The target, a tautomerase cis-CaaD-like domain-containing protein from Marasmiineae, is represented by this sequence, possibly a single domain: MPFHCIYHPPNLYTPSDKNAIAKAITKIYTQEPNEDHPFSPGLPPFLVVINFIQVGQDDFYVGGESNQNFVRIIVQHHATHAPTYQRKRDFIEQYEKAIDPYTSGKGIDWELSISNEDPISWNTNGIHPPPHLSDAHFVWKKLNKPVEWDKESGASSEP

The starting design is a 65-residue minibinder: MSEKFRKRREKAKAYAEAHKEEVAKAFREANGGNTPIDPNDVQDFYTLVYFVSDMMYLAEKAAEQ

Backbone model:
Amino acid sequence: MPFHCIYHPPNLYTPSDKNAIAKAITKIYTQEPNEDHPFSPGLPPFLVVINFIQVGQDDFYVGGESNQNFVRIIVQHHATHAPTYQRKRDFIEQYEKAIDPYTSGKGIDWELSISNEDPISWNTNGIHPPPHLSDAHFVWKKLNKPVEWDKESGASSEP
Amino acid sequence: MSEKFRKRREKAKAYAEAHKEEVAKAFREANGGNTPIDPNDVQDFYTLVYFVSDMMYLAEKAAEQ
């Protein structure tokens, strides 16, 4: 699932900014695929977790110098929804566009990286999540919570 | 998800199920030849479904031109 650590110096973002950033990022993952967003994964919203981590004024360095105008964003994905090099590049560009009003649009430097983790090493509330696009995945999406599912077929006990 | 996209993904799933080894081979070739993928593993199978769905979408867009 997509976990986001957003490291930033003090006083860069208000609570309202953080709310807007979190909503913009979450939409990238949860919007349904359509002609404007043909490769959207359409994930259940509860799988999108975002932490804003304030780094003290004396603790943030870039290029060996203290920096108060930089945001470092680290993202972990545990399920493959961008199966090719081009889909991975497209997703990075979509992410950058979504956060642009709060980064480049404010003259704030930033760096984003996404790691792809092994989906077998992943639980939420004690349940291993089903593969994306499986029948169980769509049940999790409909309910917006984890439920037990049949790991051999990808079927959920729910309708 | 729009009806078109849902139907394409259903077709992609059916195609990947019927052509597991062919699709796995195409996936590996598209990703540098060394990408490990087992079409009989549940997680990898749905990666292949995504791959097929993307290819179908791009083919449909090319045909519209």
């Amino acid at each position: 699932m997509p976990f986001h650590c957003i490291y930033h110096p003090p006083n860069l973002y208000t609570p309202s900014d953080k709310n807007a950033i979190a909503k913009a990022i979450t939409k990238i993952y949860t919007q349904e695929p359509n002609e404007d967003h043909p490769f959207s994964p359409g994930l259940p919203p509860f799988l999108v977790v975002i932490n804003f981590i304030q780094v003290g004024q004396d603790d943030f360095y870039v290029g060996g110098e203290s920096n108060q105008n930089f945001v470092r964003i680290i993202v972990q994905h545990h399920a493959t929804h961008a199966p090719t090099y081009q889909r991975k590049r497209d997703f990075i560009e979509q992410y950058e566009k979504a956060i642009d009003p709060y980064t480049s649009g404010k003259g704030i430097d930033w760096e984003l990286s996404i790691s792809n983790e092994d989906p077998i090493s992943w639980n939420t509330n004690g349940i291993h999540p089903p593969p994306h696009l499986s029948d169980a995945h769509f049940v999790w999406k409909k309910l917006n919570k984890p439920v037990e599912w049949d790991k051999e077929s990808g079927a959920s006990s729910e309708p | 998800m729009s009806e078109k996209f849902r139907k394409r993904r259903e077709k992609a799933k059916a195609y990947a199920e019927a052509h597991k080894e062919e699709v796995a081979k195409a996936f590996r070739e598209a990703n540098g030849g060394n990408t490990p993928i087992d079409p009989n593993d549940v997680q990898d199978f749905y990666t292949l479904v995504y791959f097929v769905s993307d290819m179908m979408y791009l083919a449909e867009k090319a045909a519209e031109q």

The site is built largely from proline-rich target loops. Binder helix 3 lies across target T80–T84, P119, P131–S134 and P38–F39, helix 2 touches P83, and the N-terminus and helix 1 reach E32–S40, L133, D135 and F138. All structures, and all judgements of whether binding rises, falls or holds, come from computation rather than measurement. Each mutant is compared with the parent sequence, meaning the best design up to that point, and every replacement is in the binder.

## Mutant 1: positions 2, 43 and 58

Together, S2→Y, Q43→E and L58→M are predicted to impair binding. In the parent, S2 and L58 only graze the target, while Q43 in helix 3 rests on target P119 and P131. A negative charge may suit those nonpolar rings poorly, but the mutant cannot be placed reliably enough to identify a cause.

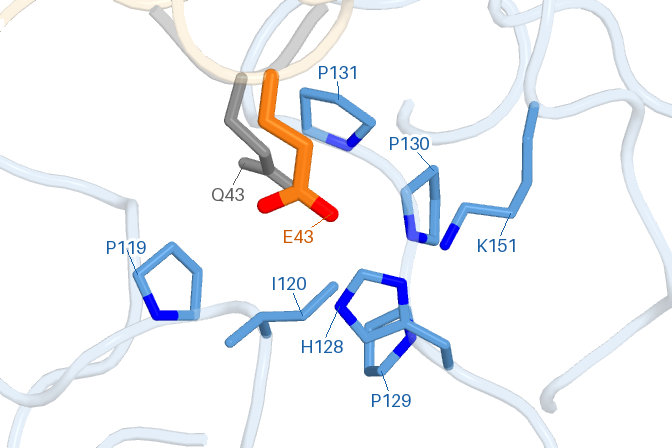
Q43→E near target P119, H128 and P131, with the old side chain gray, the new one orange and target residues blue. These views use one predicted model apiece and draw its polar contacts as dashes; the description keeps to bonds found in a majority of the models.

## Mutant 2: positions 42 and 50

With V42→L and Y50→K, both in helix 3, computed binding goes up sharply. The longer leucine keeps valine's contact with target P131 and extends to W149 and S153. Lysine still lies against target H81, P83, H132 and L133, and adds a hydrogen bond to the F39 backbone, so its aliphatic stem plausibly stands in for the ring while its amine finds a polar partner. Either replacement could account for the gain, and both enter the parent sequence.

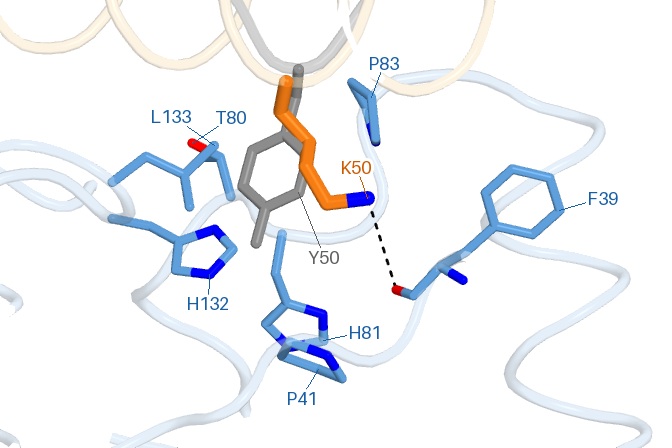
Y50→K among target F39, H81, P83, H132 and L133.

## Mutant 3: positions 9, 17 and 43

The mutant carrying R9→Y, E17→L and Q43→F is predicted to bind more weakly. In helix 1, tyrosine preserves arginine's contacts with target L133 and F138 but cannot form its salt bridge to D135. Phenylalanine reaches target H128, P130 and W149, giving up P119 and a hydrogen bond to T80. The lost polar interactions may outweigh the new packing; residue 17 has no lasting target contact in either form.

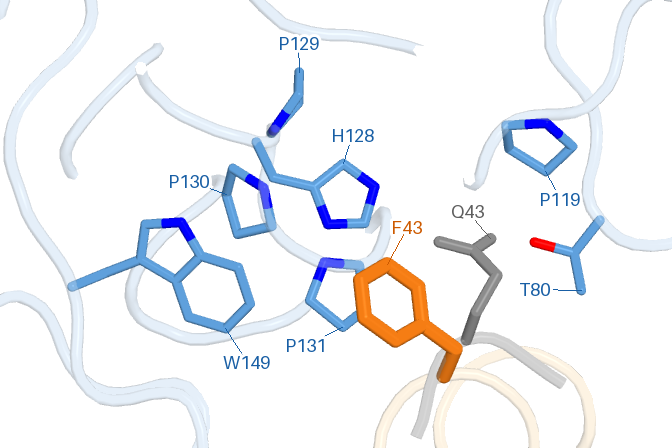
Q43→F with target T80, P119, H128, P130 and W149.

## Mutant 4: positions 9 and 43

R9→Y and Q43→F, with E17 left in place, are also predicted to impair binding. The contacts shift as before, so the loss does not require E17→L. In both mutants, binder F27 and N31 in helix 2 let go of target P83–Y85, suggesting that the cost extends beyond the replaced residues.

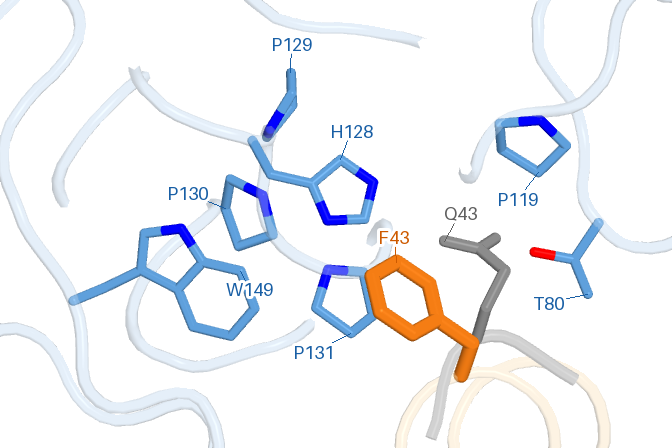
Q43→F beside target H128–P131 and W149.

## Mutant 5: positions 27, 43 and 47

Combining F27→M, Q43→F and T47→L is predicted to improve binding. Methionine keeps helix 2 on target P83. Residues 43 and 47 both give up hydrogen bonds to target T80, but F43 now retains P119 while covering H128, P130 and P131, and L47 meets H81 as well as P83. Nonpolar side chains seem to suit these rings, although the earlier results with F43 suggest that context matters. All three replacements are carried forward.

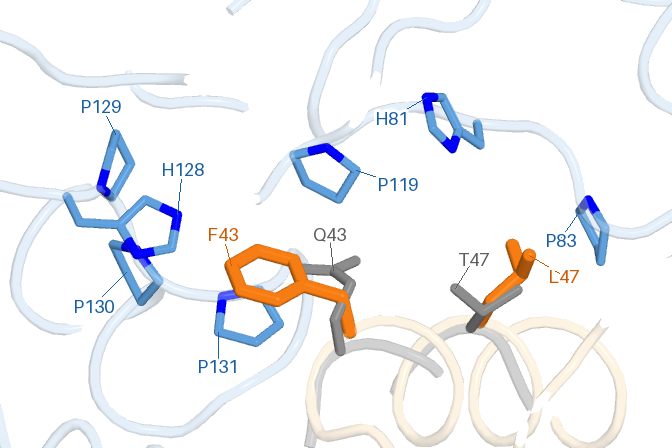
Q43→F and T47→L against target H81, P83, P119 and H128–P131.

## Mutant 6: positions 43 and 50

Computed binding goes down with F43→W and K50→D. Tryptophan trades target P130 for W149 and hydrogen-bonds to the P129 backbone. Aspartate keeps a hydrogen bond to target H132 but, being short and an acceptor, cannot reproduce lysine's bond to the H81 backbone. That is a plausible cause, though the bulkier ring may contribute.

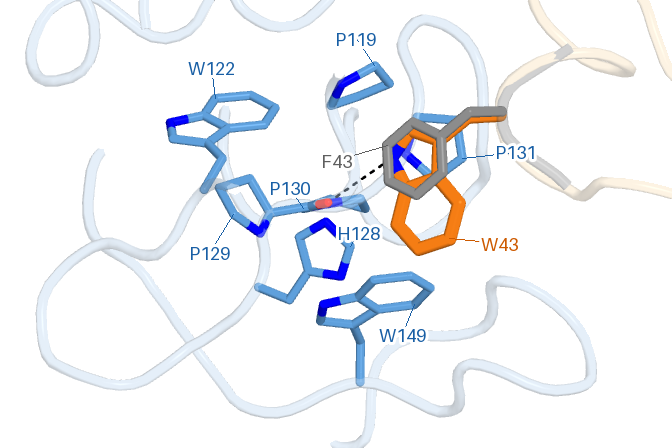
F43→W near target P119, H128, P129, P131 and W149.

## Mutant 7: positions 1, 5 and 47

M1→F, F5→L and L47→Y are predicted to impair binding severely. Residue 1 leaves target E32 and F138 for P33, N34 and P38, the surface F5 had covered, while L5 holds only P33. Tyrosine forms hydrogen bonds to target K88 and the A82 backbone but loses H81. Binder R9 also loses its polar links to target L133 and D135, so the new bonds may not repay a disturbed helix 1.

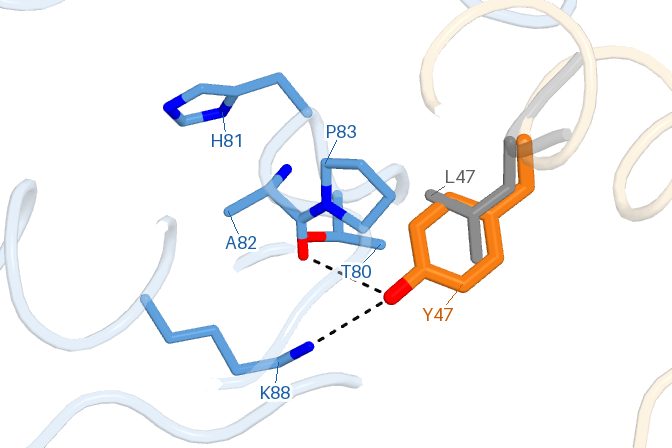
L47→Y with target T80–P83 and K88.

## Mutant 8: positions 31 and 42

With N31→Y and L42→F, the design is predicted to bind far more weakly. Asparagine's small amide hydrogen-bonds to the backbone of target P83 and Y85; tyrosine abandons these bonds for one to R87. F42 keeps target P131 and W149 and exchanges S153 for K151. The binder shifts as a whole, perhaps because helix 2 has lost an anchor or because the larger rings do not fit.

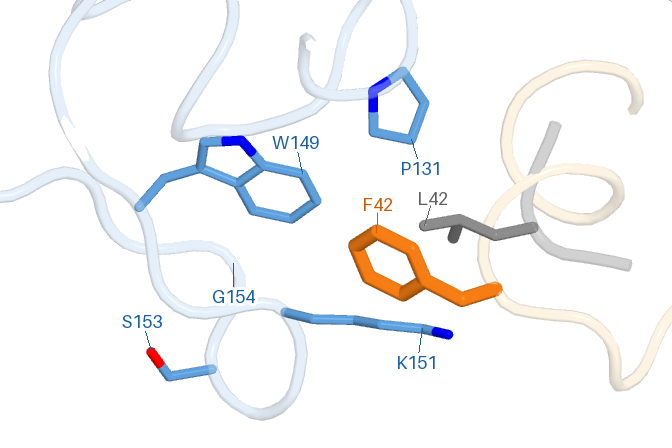
L42→F beside target P131, W149, K151 and S153.

## Mutant 9: positions 46 and 57

Y46→T and Y57→L bring a steep fall in computed binding. In the parent, these helix 3 rings cover separate target patches, Y46 on P131, L133 and S134, and Y57 on P38 and F39. Smaller side chains would probably cover less of each, but the mutant's position on the target is too uncertain to confirm this.

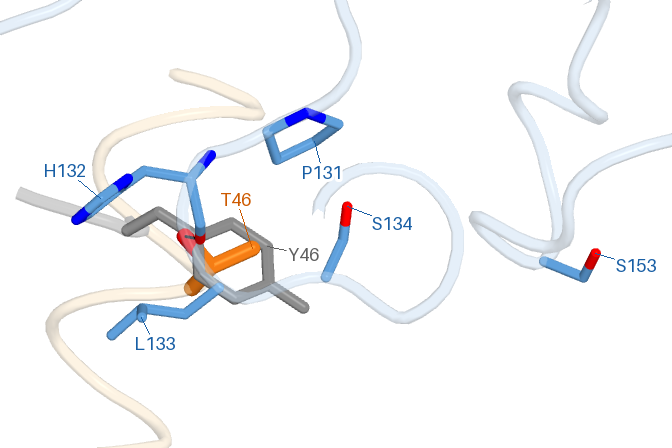
Y46→T near target P131–S134.

## Mutant 10: positions 1, 9 and 31

Computed binding drops heavily with M1→R, R9→H and N31→Q. Arginine at the N-terminus finds no stable partner where methionine touched target F138. Histidine contacts target L133 and F138 without bridging to D135. Glutamine, just a methylene longer than asparagine, loses the backbone bonds to target P83 and Y85, suggesting that this loop needs an amide at exactly the right reach.

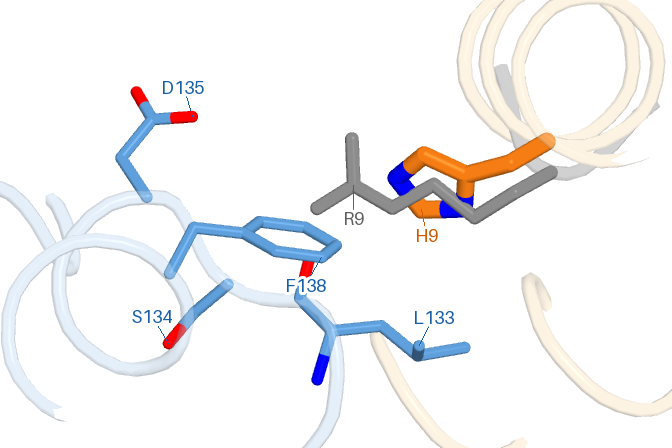
R9→H with target L133, D135 and F138.

## Mutant 11: positions 42, 47 and 61

L42→E, L47→I and K61→N are predicted to weaken binding. Glutamate retains target P131 but loses W149 and S153, as might be expected of a charge in place of a hydrocarbon. Isoleucine exchanges target H81 for T80, and neutral asparagine gives up the salt bridge to target E35. New contacts from binder K13 and Y46 to target E152 apparently do not compensate.

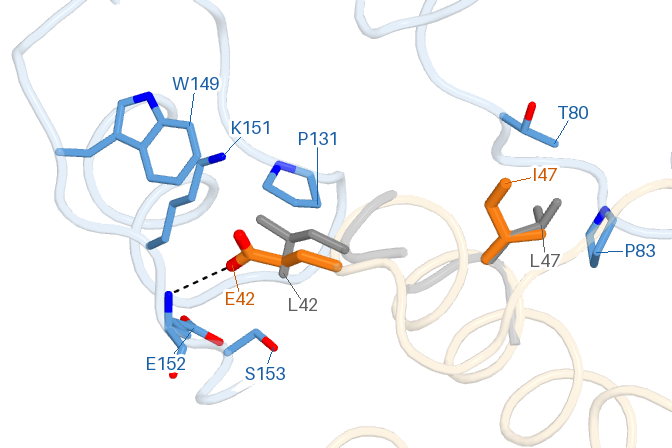
L42→E and L47→I with target T80, P83, P131 and W149.

## Mutant 12: positions 27, 42 and 50

The combination of M27→F, L42→I and K50→D is predicted to bind much more weakly. Phenylalanine slips off target P83, and isoleucine, branched close to the backbone, only brushes the P131 patch. Aspartate gains a salt bridge to target R87 but loses P83, H132 and the H81 backbone bond. The new charge pair seems a poor exchange for so much close packing.

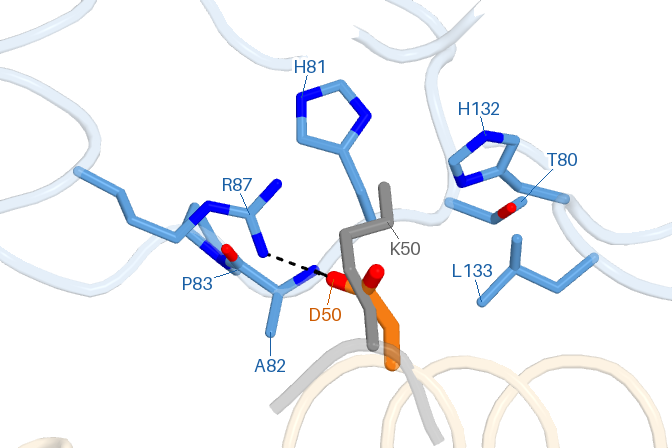
K50→D among target H81, P83, R87, H132 and L133.

## Mutant 13: positions 27, 50 and 51

A large loss of computed binding follows M27→Q, K50→A and F51→L. All three parent residues lie against target P83, and none of their successors does. Q27 and L51 have no persistent contact, while alanine is too short to do more than graze target H81 and L133. Uncovering this proline is a likely reason for the loss.

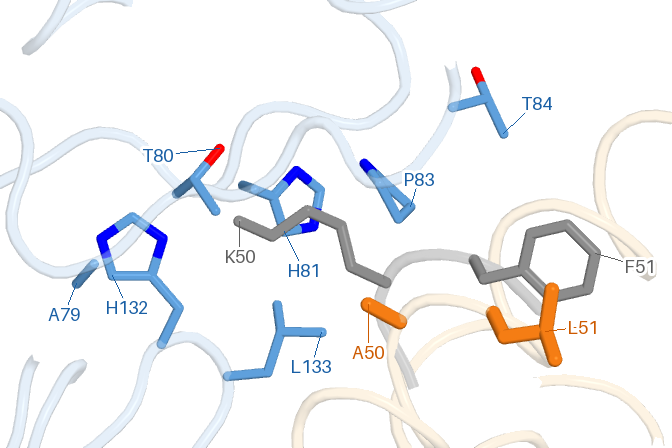
K50→A and F51→L near target H81, P83, T84 and L133.

## Mutant 14: positions 51 and 57

F51→M and Y57→Q are predicted to impair binding greatly. They remove the flat rings that sit on target P83 and T84 and on P38 and F39, respectively. Flexible side chains may stack less well on these surfaces, although no dependable bound arrangement emerges to support that inference.

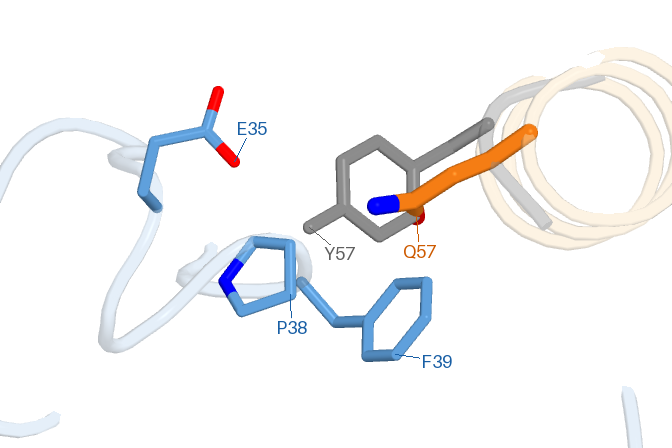
Y57→Q, laid onto the parent's pose, near target E35, P38 and F39.

## Mutant 15: positions 9, 43 and 50

With R9→Y, F43→Y and K50→D, computed binding goes down substantially. Y43 keeps phenylalanine's packing and adds hydrogen bonds to target H128 and the P129 backbone. Y9 forfeits the salt bridge to target D135, and D50 again pairs with R87 while losing H132 and the H81 backbone bond. Every mutant with D50 has fared worse, which makes it a suspect, though it never appears alone.

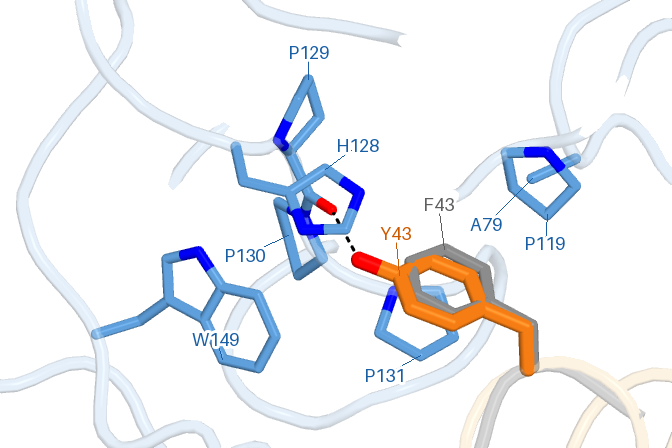
F43→Y with target P119 and H128–P131.

## Mutant 16: positions 5 and 9

The helix 1 replacements F5→L and R9→Y are predicted to improve binding. Leucine keeps target P33 but releases N34 and P38. Tyrosine lies on target L133 and F138, without arginine's salt bridge or backbone hydrogen bond. Elsewhere, binder E10 no longer sits near the like-charged target D135, and K50 regains its bond to the F39 backbone. Both replacements have appeared in poorer mutants, and the contacts do not fully explain the gain; the pair may let the binder settle differently. Both join the parent sequence.

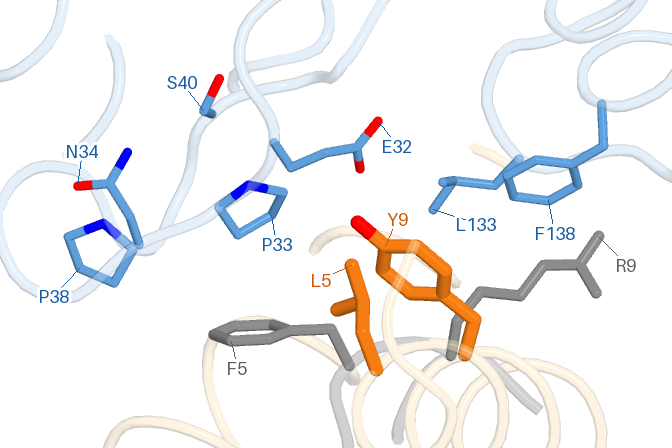
F5→L and R9→Y with target P33, N34, P38, L133 and F138.

## Mutant 17: positions 43 and 54

After F43→L and D54→G, the design is predicted to bind far more weakly. Leucine picks up target I120 but loses P130, and glycine leaves target F39 with little to rest against. The contact changes are modest for so large an effect; glycine may also destabilize helix 3.

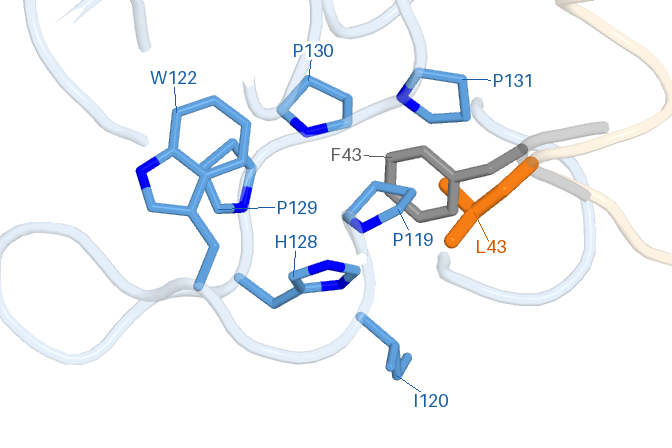
F43→L near target P119, I120, H128, P130 and P131.

## Mutant 18: positions 13, 42 and 50

K13→Y, L42→E and K50→I lower computed binding markedly. Residue 13 is peripheral before and after. Glutamate loses target P131 and W149, while isoleucine keeps P83 and H132 but loses L133 and cannot hydrogen-bond to the F39 and H81 backbones. Hydrophobicity alone therefore seems insufficient at position 50, although E42 may share the cost.

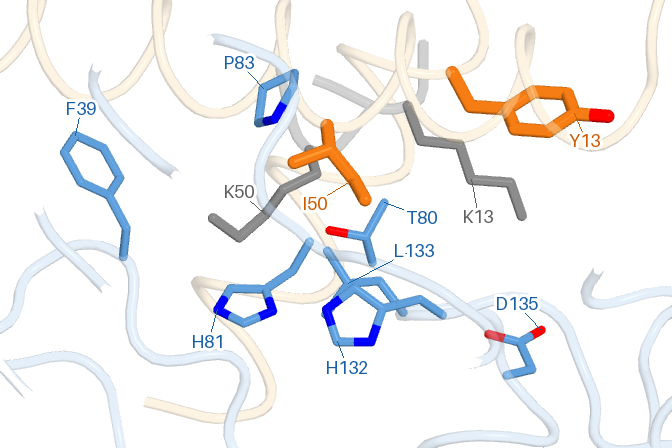
K50→I and K13→Y with target F39, H81, P83, H132 and D135.

## What the target asks of a binder

Mutant 16 is the best design overall, with a confidently modelled interface and much tighter predicted binding than the start. It carries F5→L, R9→Y, F27→M, V42→L, Q43→F, T47→L and Y50→K: MSEKLRKRYEKAKAYAEAHKEEVAKAMREANGGNTPIDPNDLFDFYLLVKFVSDMMYLAEKAAEQ

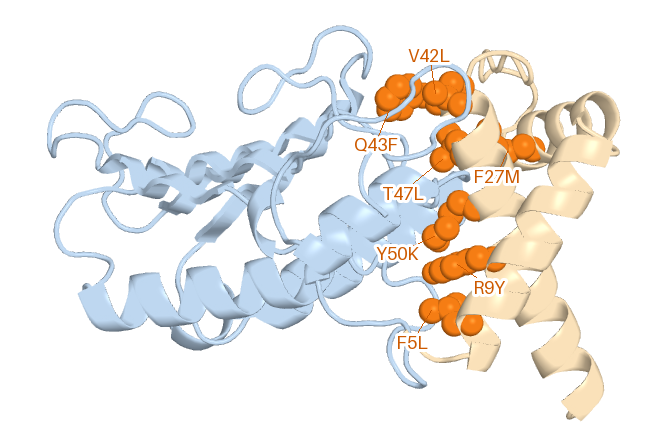
The whole final complex, with the target pale blue, the binder pale orange and side chains that differ from the start as orange spheres.

Since replacements were always made in groups, preferences at single positions are inferences. The predictions favor a largely nonpolar face on binder helix 3: leucine at 42 for target P131 and W149, phenylalanine at 43 for P119 and H128–P131, and leucine at 47 for T80 and P83. They favor keeping the aromatic Y46, F51 and Y57 over target P131–S134, P83–T84 and P38–F39, respectively.

The preferred polar residues reach the target backbone: binder K50, whose long stem packs while it hydrogen-bonds to F39 and H81, and binder N31, which holds P83 and Y85. Binder M27 adds cover for target P83, and L5 with Y9 is favored as a pair against target P33, L133 and F138.

The predictions argue against acidic residues at binder positions 42, 43 and 50, short side chains at 50, larger ones at 31, glycine at 54 and removal of the helix 3 rings. Extra hydrogen bonds or a salt bridge to target R87 do not, by themselves, ensure tighter predicted binding.